Designing a minibinder for a ChsH2 OB-fold protein

The surface this binder covers is a stretch of beta strands, rich in hydrophobic side chains and bordered by loops bearing prolines and aromatic rings. It belongs to a ChsH2 C-terminal OB-fold domain-containing protein from Actinomycetota. Every structure and outcome here is a model's prediction, not an experimental finding.

Target sequence: MSAQQSPTSATSSFAVEGWFETDPAPALIGSRCIGSGTYFFPPTDTSRAPGYAGGATEEVRLSNRGRLWSYTSAGYQPPEPYLEPPEGFAPFAIAAVELPDEGLVVLGQVPSDVSTEDLTVGMEMELVIDTLYADDEGTKVIWKWRPVATTNPATSEMTEAGR

Starting binder, 70 residues: REFSEAELMEMAEEGDPIYALNYLRQQLKKEGREKGFSFDDDDDDDDDEYRALKRAIQKLIQYAYYRMFR

Predicted structure:
Amino acid sequence: MSAQQSPTSATSSFAVEGWFETDPAPALIGSRCIGSGTYFFPPTDTSRAPGYAGGATEEVRLSNRGRLWSYTSAGYQPPEPYLEPPEGFAPFAIAAVELPDEGLVVLGQVPSDVSTEDLTVGMEMELVIDTLYADDEGTKVIWKWRPVATTNPATSEMTEAGR
Amino acid sequence: REFSEAELMEMAEEGDPIYALNYLRQQLKKEGREKGFSFDDDDDDDDDEYRALKRAIQKLIQYAYYRMFR
Repeated sequence: MSAQQSPTSATSSFAVEGWFETDPAPALIGSRCIGSGTYFFPPTDTSRAPGYAGGATEEVRLSNRGRLWSYTSAGYQPPEPYLEPPEGFAPFAIAAVELPDEGLVVLGQVPSDVSTEDLTVGMEMELVIDTLYADDEGTKVIWKWRPVATTNPATSEMTEAGR
Repeated sequence: REFSEAELMEMAEEGDPIYALNYLRQQLKKEGREKGFSFDDDDDDDDDEYRALKRAIQKLIQYAYYRMFR
């Protein structure tokens, strides 16, 4: 049986399976506690909601826009030897973005072409798919959080946010 | 209520660090301490407890992100 394959890129693959999707638009895949409606990301099989611990969850697509709640500053500092730093890692900022409909904070990198000087707590952020790294098997992609222009410009601002 | 870095990290290490971050956020909102969410506030009125909380939040964010993939 042939599976339908996306023709966009044969050398691009997800850095993490099952945590995000690109079609029809970028979205994180999380869980919702069936009993309480509490959301979780990454997805989990069991709820941690108060009064519903261990309860069933269902898979849901999370909002792909939110507000910047906090972030790491510029300057890369791995927190502990819990990471095995490969040679040639590049510094990046990590955004904590609040999804207002879910009441959930989710994490993601900020694209390297975004200066941390341009980040302001409370600004609107949108989910994008971007390169995590490339190797001889191709490009691994992951979700990131990018600022959304909040003034009412034409579409040209969006293309500049991509650099 | 006091939020010590040690208590936050214990909760993150025993369980899900993303859940711990969300729990902290909800508690700060409930207590009206929304400045604990702001990273870039350089207000001279900040006390030592507030500065320690901001540093703890940043450490928790970094820890949670990297651990998410392990």

Initially, the binder's second helix lies against target Trp69, Val105 and Leu107, while its third runs across target Ile94 toward Trp19 and Trp143. Each trial mutates the parent sequence, meaning the best binder so far.

1. How is binding affected by leucine 21 to asparagine, asparagine 22 to aspartate and isoleucine 57 to tyrosine? Prediction: very negatively. No reliable bound arrangement emerges. Binder Leu21 and Ile57 originally cover target Trp69, and binder Asn22 hydrogen-bonds to the target's Val105 backbone. Added polarity and bulk probably suit this greasy patch poorly.

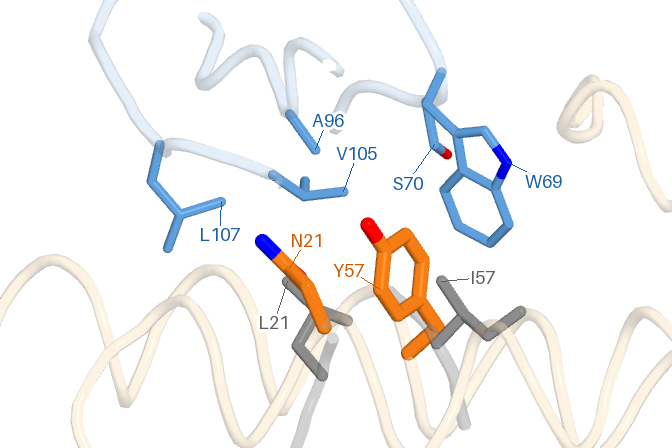
Isoleucine 57 to tyrosine and leucine 21 to asparagine, old side chains gray and new orange, with target Trp69 and Leu107 in blue. The close-ups each come from a single predicted structure, whose polar contacts are dashed; only those that persist from model to model count as bonds in the text.

2. Are aspartate 16 to leucine, phenylalanine 37 to asparagine and alanine 64 to proline enhancing, neutral or detrimental? Prediction: strongly detrimental to affinity. The binder's placement becomes uncertain, although the original residues only graze the target. Proline may disrupt the third helix, but it is not tested alone.

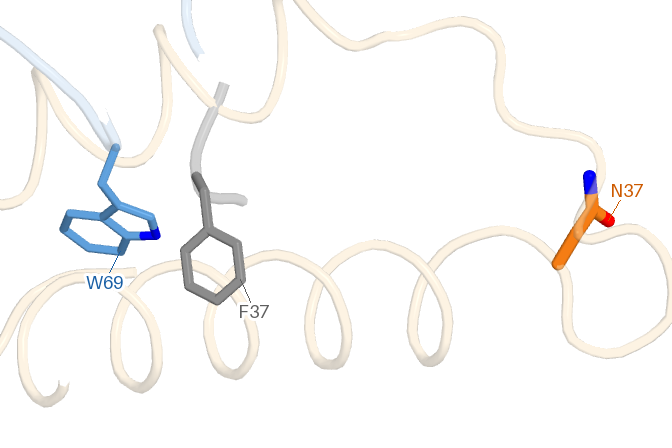
Phenylalanine 37 to asparagine, overlaid on the parent's pose beside target Trp69.

3. What happens to recognition with glycine 15 to serine, isoleucine 57 to methionine and phenylalanine 69 to tyrosine? Prediction: it suffers. Binder Phe69 nestles among target Val16, Trp19, Ile142 and Trp143; tyrosine keeps only Ile142, perhaps because its hydroxyl is awkward to bury. Binder Met57 still meets target Trp69, and position 15 makes no lasting contact.

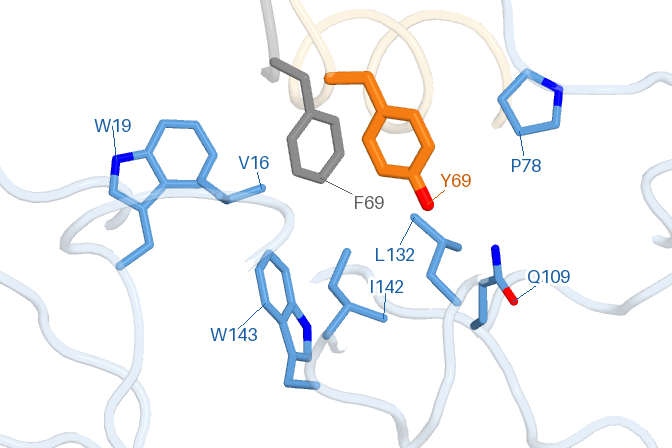
Phenylalanine 69 to tyrosine near target Trp19, Ile142 and Trp143.

4. Does a variant with isoleucine 61 to leucine, alanine 64 to valine and tyrosine 66 to methionine bind better or worse? Prediction: worse. In the third helix, Leu61 loses target Ile94 and Met66 loses target Phe92. New contacts, including binder Val64 against target Leu107, apparently cannot compensate.

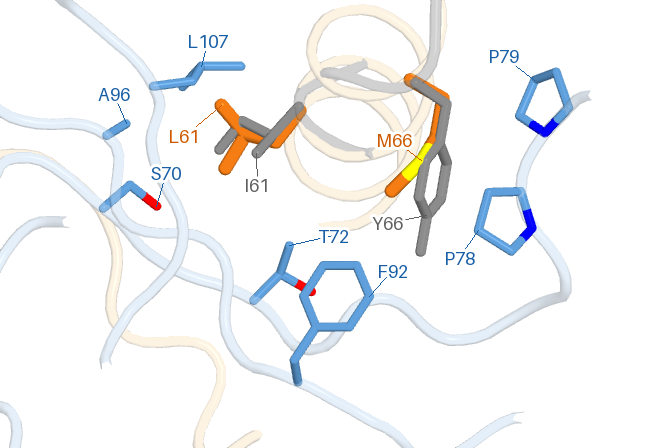
Isoleucine 61 to leucine and tyrosine 66 to methionine near target Thr72 and Phe92.

5. How does binding respond to aspartate 16 to methionine, aspartate 40 to valine, tyrosine 65 to leucine and arginine 70 to glutamate? Prediction: very negatively. No convincing complex forms. Binder Tyr65 and Asp40 originally hydrogen-bond to target Gln109 and Tyr71 respectively, and losing those polar groups may contribute.

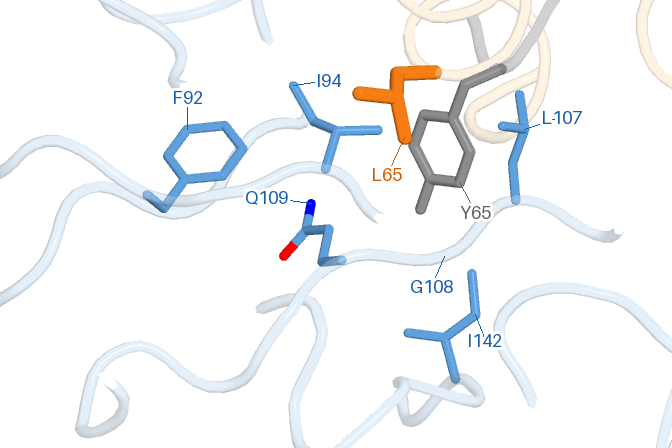
Tyrosine 65 to leucine near target Ile94 and Gln109.

6. How would you classify arginine 25 to isoleucine, glutamine 58 to tryptophan and methionine 68 to alanine? Prediction: highly detrimental to affinity. The binder cannot be placed reliably. Both contacting helices plausibly suffer: isoleucine cannot reproduce binder Arg25's salt bridge to target Glu98, and alanine lacks binder Met68's reach toward target Trp19 and Trp143.

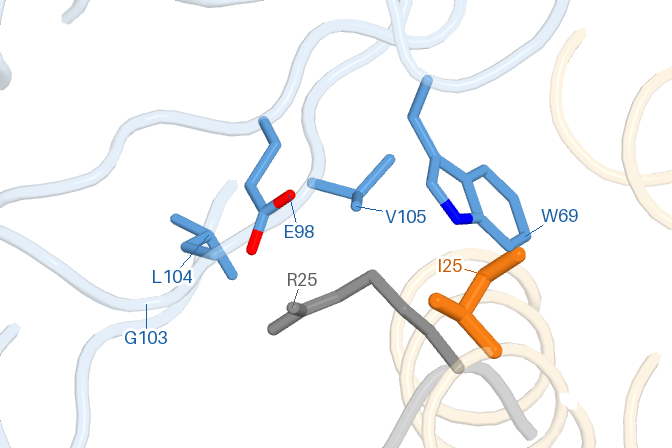
Arginine 25 to isoleucine, overlaid on the parent's pose near target Trp69 and Glu98.

7. Does recognition change with phenylalanine 39 to threonine, glutamine 62 to phenylalanine, tyrosine 65 to serine and arginine 70 to tyrosine? Prediction: it suffers greatly. The bound geometry is uncertain. Serine is probably too small to replace binder Tyr65 against target Ile94 and Leu107, though the other mutations may share responsibility.

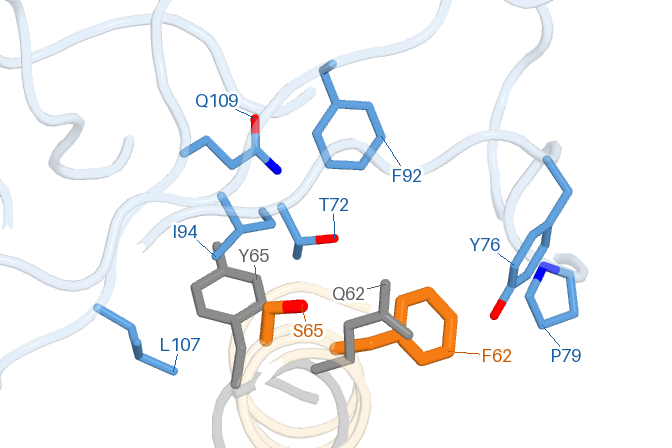
Tyrosine 65 to serine and glutamine 62 to phenylalanine near target Thr72, Ile94 and Gln109.

8. Is binding better or worse with phenylalanine 37 to valine, tyrosine 65 to histidine and phenylalanine 69 to isoleucine? Prediction: worse. Binder His65 keeps the hydrogen bond to target Gln109 but loses target Leu107, and binder Ile69 leaves the pocket around target Trp143. These losses seem to outweigh binder Val37's new backbone hydrogen bonds.

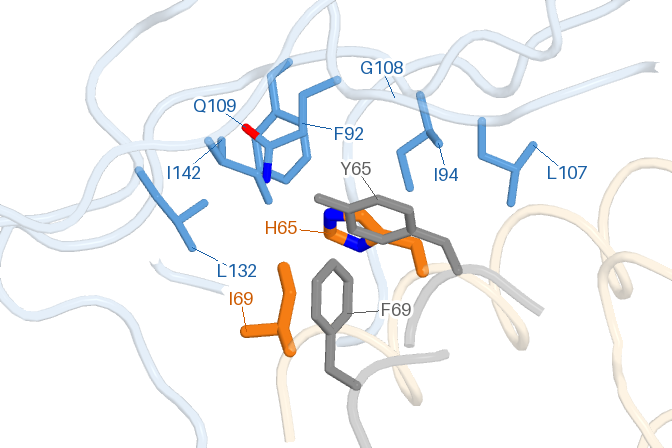
Tyrosine 65 to histidine and phenylalanine 69 to isoleucine near target Gln109 and Ile142.

9. How do glutamine 26 to asparagine, isoleucine 61 to valine, glutamine 62 to tyrosine and tyrosine 65 to threonine affect binding? Prediction: very negatively. No dependable pose remains. Binder Ile61 and Tyr65 both rest on target Ile94 in the parent sequence, so shrinking them together may leave that strand poorly covered.

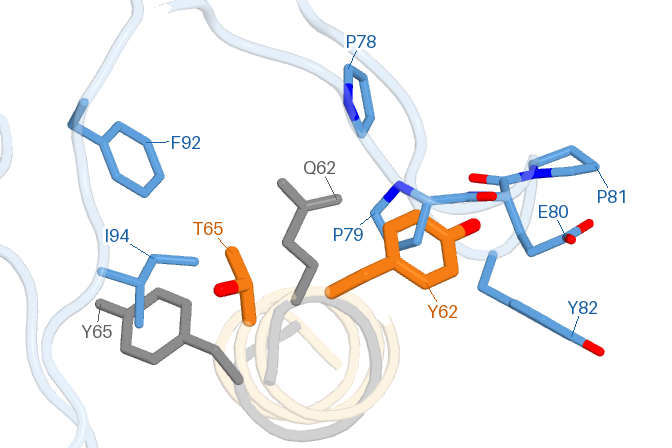
Glutamine 62 to tyrosine and tyrosine 65 to threonine, overlaid on the parent's pose near target Pro79 and Ile94.

10. Enhancing, neutral or detrimental: asparagine 22 to lysine, glutamine 62 to leucine and tyrosine 65 to valine? Prediction: severely detrimental to affinity. The model finds no trustworthy fit. Lysine may be too long for binder Asn22's place against target Val105, while valine offers neither tyrosine's ring nor its hydroxyl.

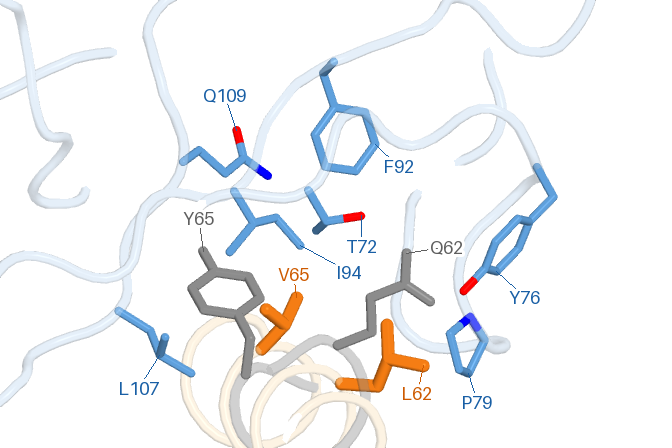
Tyrosine 65 to valine and glutamine 62 to leucine near target Thr72, Ile94 and Gln109.

11. What do asparagine 22 to tryptophan, tyrosine 66 to leucine and phenylalanine 69 to valine mean for recognition? Prediction: it suffers badly. Binder Trp22 loses the hydrogen bond to target Val105, binder Leu66 retains only target Pro78, and binder Val69 merely brushes target Ile142. Both helices appear to loosen.

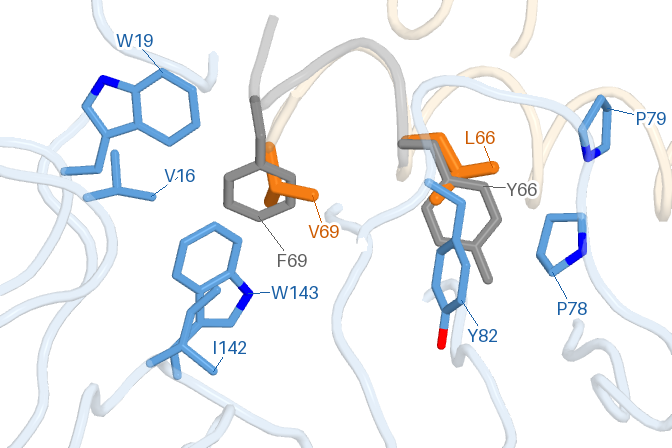
Tyrosine 66 to leucine and phenylalanine 69 to valine near target Pro78 and Ile142.

12. Would a variant with arginine 25 to tyrosine, glutamine 26 to arginine and aspartate 40 to lysine bind better or worse? Prediction: better. Binder Tyr25 trades the salt bridge with target Glu98 for a hydrogen bond and extends its packing to target Gly103 and Leu104. Binder Arg26 hydrogen-bonds to the target backbone at Tyr39 and Gly103, and binder Lys40 does so at Glu117 and Leu119, leaving Tyr71. Long donors plausibly suit these backbone carbonyls. All three mutations enter the parent sequence.

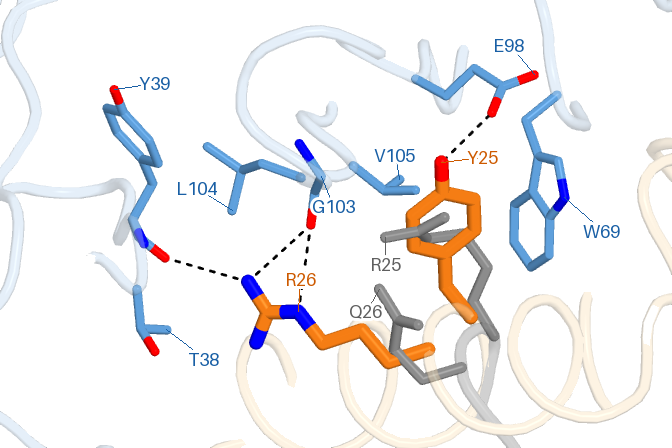
Arginine 25 to tyrosine and glutamine 26 to arginine near target Tyr39, Glu98 and Gly103.

13. How is binding affected by tyrosine 25 to isoleucine, arginine 26 to glutamine, isoleucine 57 to tyrosine and methionine 68 to leucine? Prediction: very negatively. Binder positions 25 and 26 lose their hydrogen bonds, while Tyr57 and Leu68 still touch the target's tryptophans. Altered shape there may matter, but the contacts do not single out a cause.

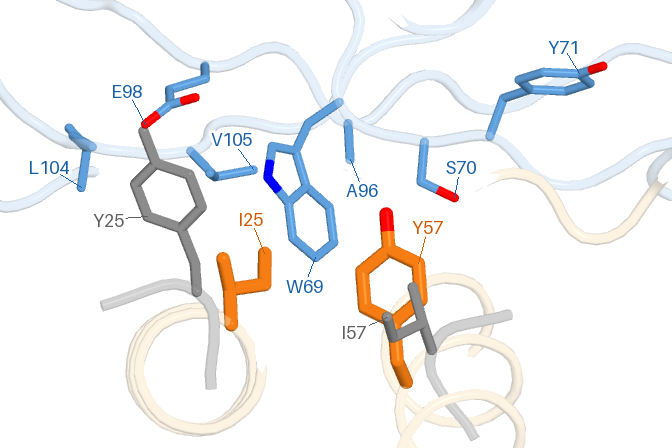
Tyrosine 25 to isoleucine and isoleucine 57 to tyrosine near target Trp69 and Glu98.

14. Are phenylalanine 37 to tyrosine, glutamine 58 to valine and isoleucine 61 to tyrosine enhancing, neutral or detrimental? Prediction: strongly detrimental to affinity. Binder Tyr61 loses target Thr72 and Ile94, and loop position 37 loses the backbone hydrogen bonds that the parent sequence makes to target Trp69 and Ser70. A bulky ring at 61 may wedge the surfaces apart.

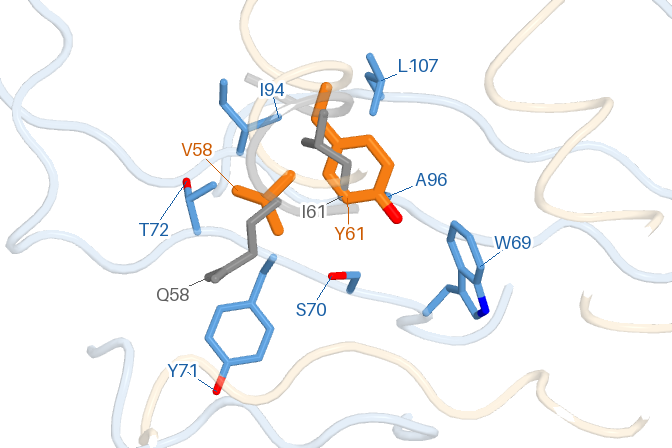
Isoleucine 61 to tyrosine and glutamine 58 to valine near target Thr72 and Ile94.

15. How does recognition fare with tyrosine 25 to leucine, lysine 35 to leucine and phenylalanine 69 to methionine? Prediction: it suffers. Binder Leu25 cannot hydrogen-bond to target Glu98, neighbouring binder Arg26 loses its bonds, and binder Met69 keeps only target Ile142. Position 35 stays peripheral, so the other mutations seem likelier causes.

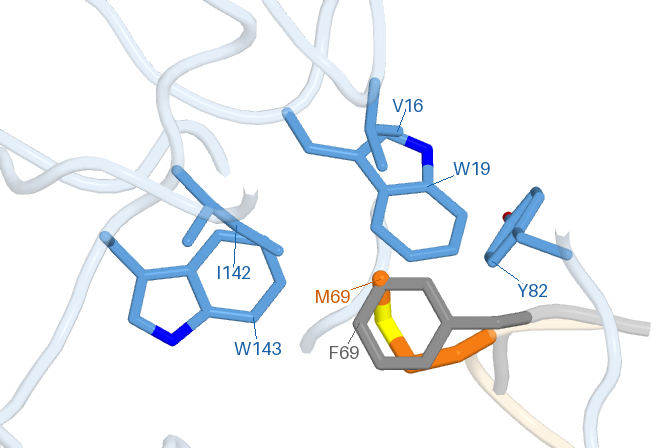
Phenylalanine 69 to methionine near target Val16, Tyr82 and Ile142.

16. Does binding improve or drop with tyrosine 25 to serine, arginine 26 to threonine, glycine 36 to valine and tyrosine 66 to asparagine? Prediction: neither, it is about the same. Several hydrogen bonds vanish, but binder Lys29 gains a salt bridge to target Glu98 and binder Gln58 bonds to target Tyr71, possibly compensating. Binder Asn66 still meets target Pro78 and Pro79. The parent sequence stays.

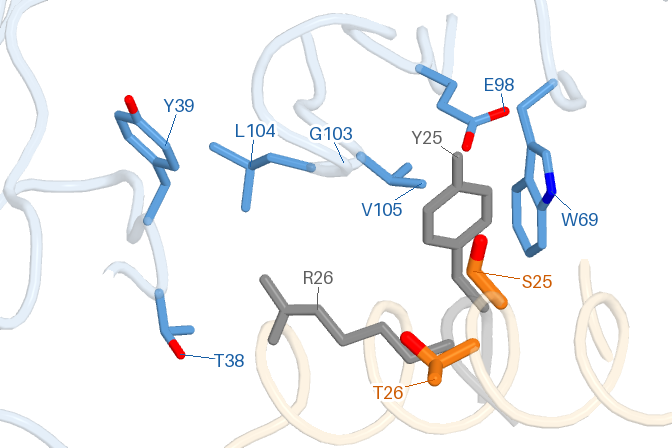
Tyrosine 25 to serine and arginine 26 to threonine near target Trp69 and Glu98.

17. How is binding affected by tyrosine 19 to arginine, tyrosine 66 to phenylalanine and phenylalanine 69 to isoleucine? Prediction: it isn't, really. Binder Phe66 shifts from the target's prolines to Ala74 and Ile94, binder Ile69 sits against target Ile142 and Trp143, and position 19 remains marginal. One hydrophobic fit seemingly replaces another, and the parent sequence is kept.

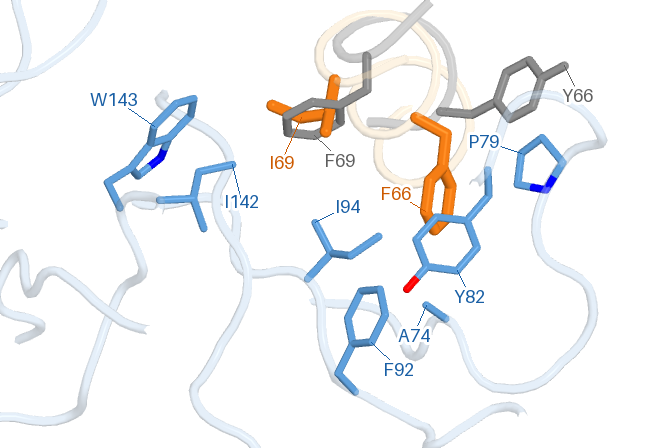
Phenylalanine 69 to isoleucine and tyrosine 66 to phenylalanine near target Ile94 and Trp143.

18. How would you classify methionine 9 to arginine, phenylalanine 37 to tyrosine, phenylalanine 39 to proline and glutamine 62 to asparagine? Prediction: affinity-enhancing. Binder Asn62 hydrogen-bonds to target Thr72, which the longer glutamine only grazes. Binder Tyr37 preserves the loop's backbone bonds, while Pro39 stays against target Tyr71 and may stiffen that loop. Binder Glu34 and Gln58 gain hydrogen bonds to target Trp69 and Ser70 respectively; binder Arg9 has no stable contact. No mutation can be credited alone, and all four are kept.

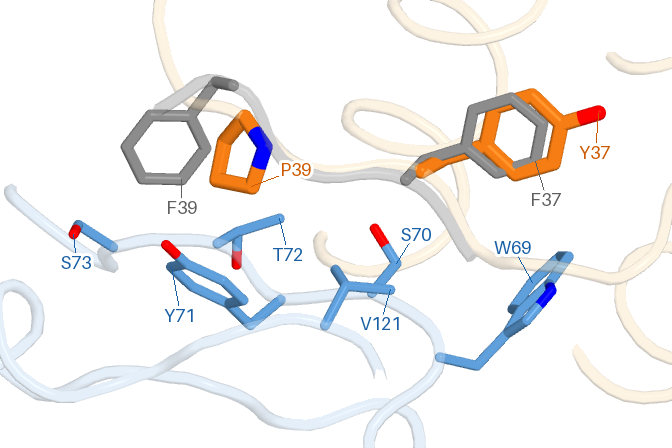
Phenylalanine 37 to tyrosine and phenylalanine 39 to proline near target Trp69, Ser70 and Tyr71.

The best design combines trials 12 and 18 and is predicted to bind far better than the start.

Final binder: REFSEAELREMAEEGDPIYALNYLYRQLKKEGREKGYSPKDDDDDDDDEYRALKRAIQKLINYAYYRMFR

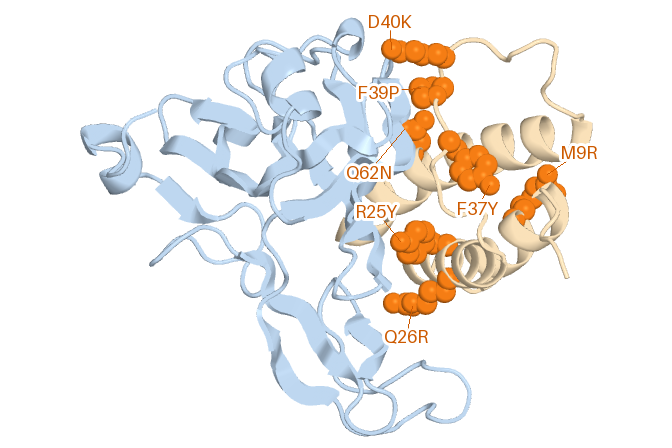
The final complex, target pale blue and binder pale orange, with side chains that differ from the start as orange spheres.

What does this target want? Because mutations come in groups, each preference is an inference. The predictions favor closely fitted hydrophobic side chains: binder Leu21 on target Leu107, Ile57 on target Trp69, Ile61 on target Ile94 and Ala96, and Met68 and Phe69 by target Trp19 and Trp143. They also favor a small amide at binder position 22, bonding to target Val105, and a hydrogen-bonding ring at 65, reaching target Gln109.

Around that core, the predictions favor hydrogen bonds from binder Tyr25, Arg26, Lys40 and Asn62, with the loop backbone at 37 paired to target Trp69. There is some latitude: small polar residues at 25 and 26, asparagine or phenylalanine at 66, and isoleucine at 69 all appear in neutral variants. The predictions argue against proline within the third helix and against replacing binder Asn22, Ile57, Ile61, Tyr65 or Met68, since every variant that does so fares worse.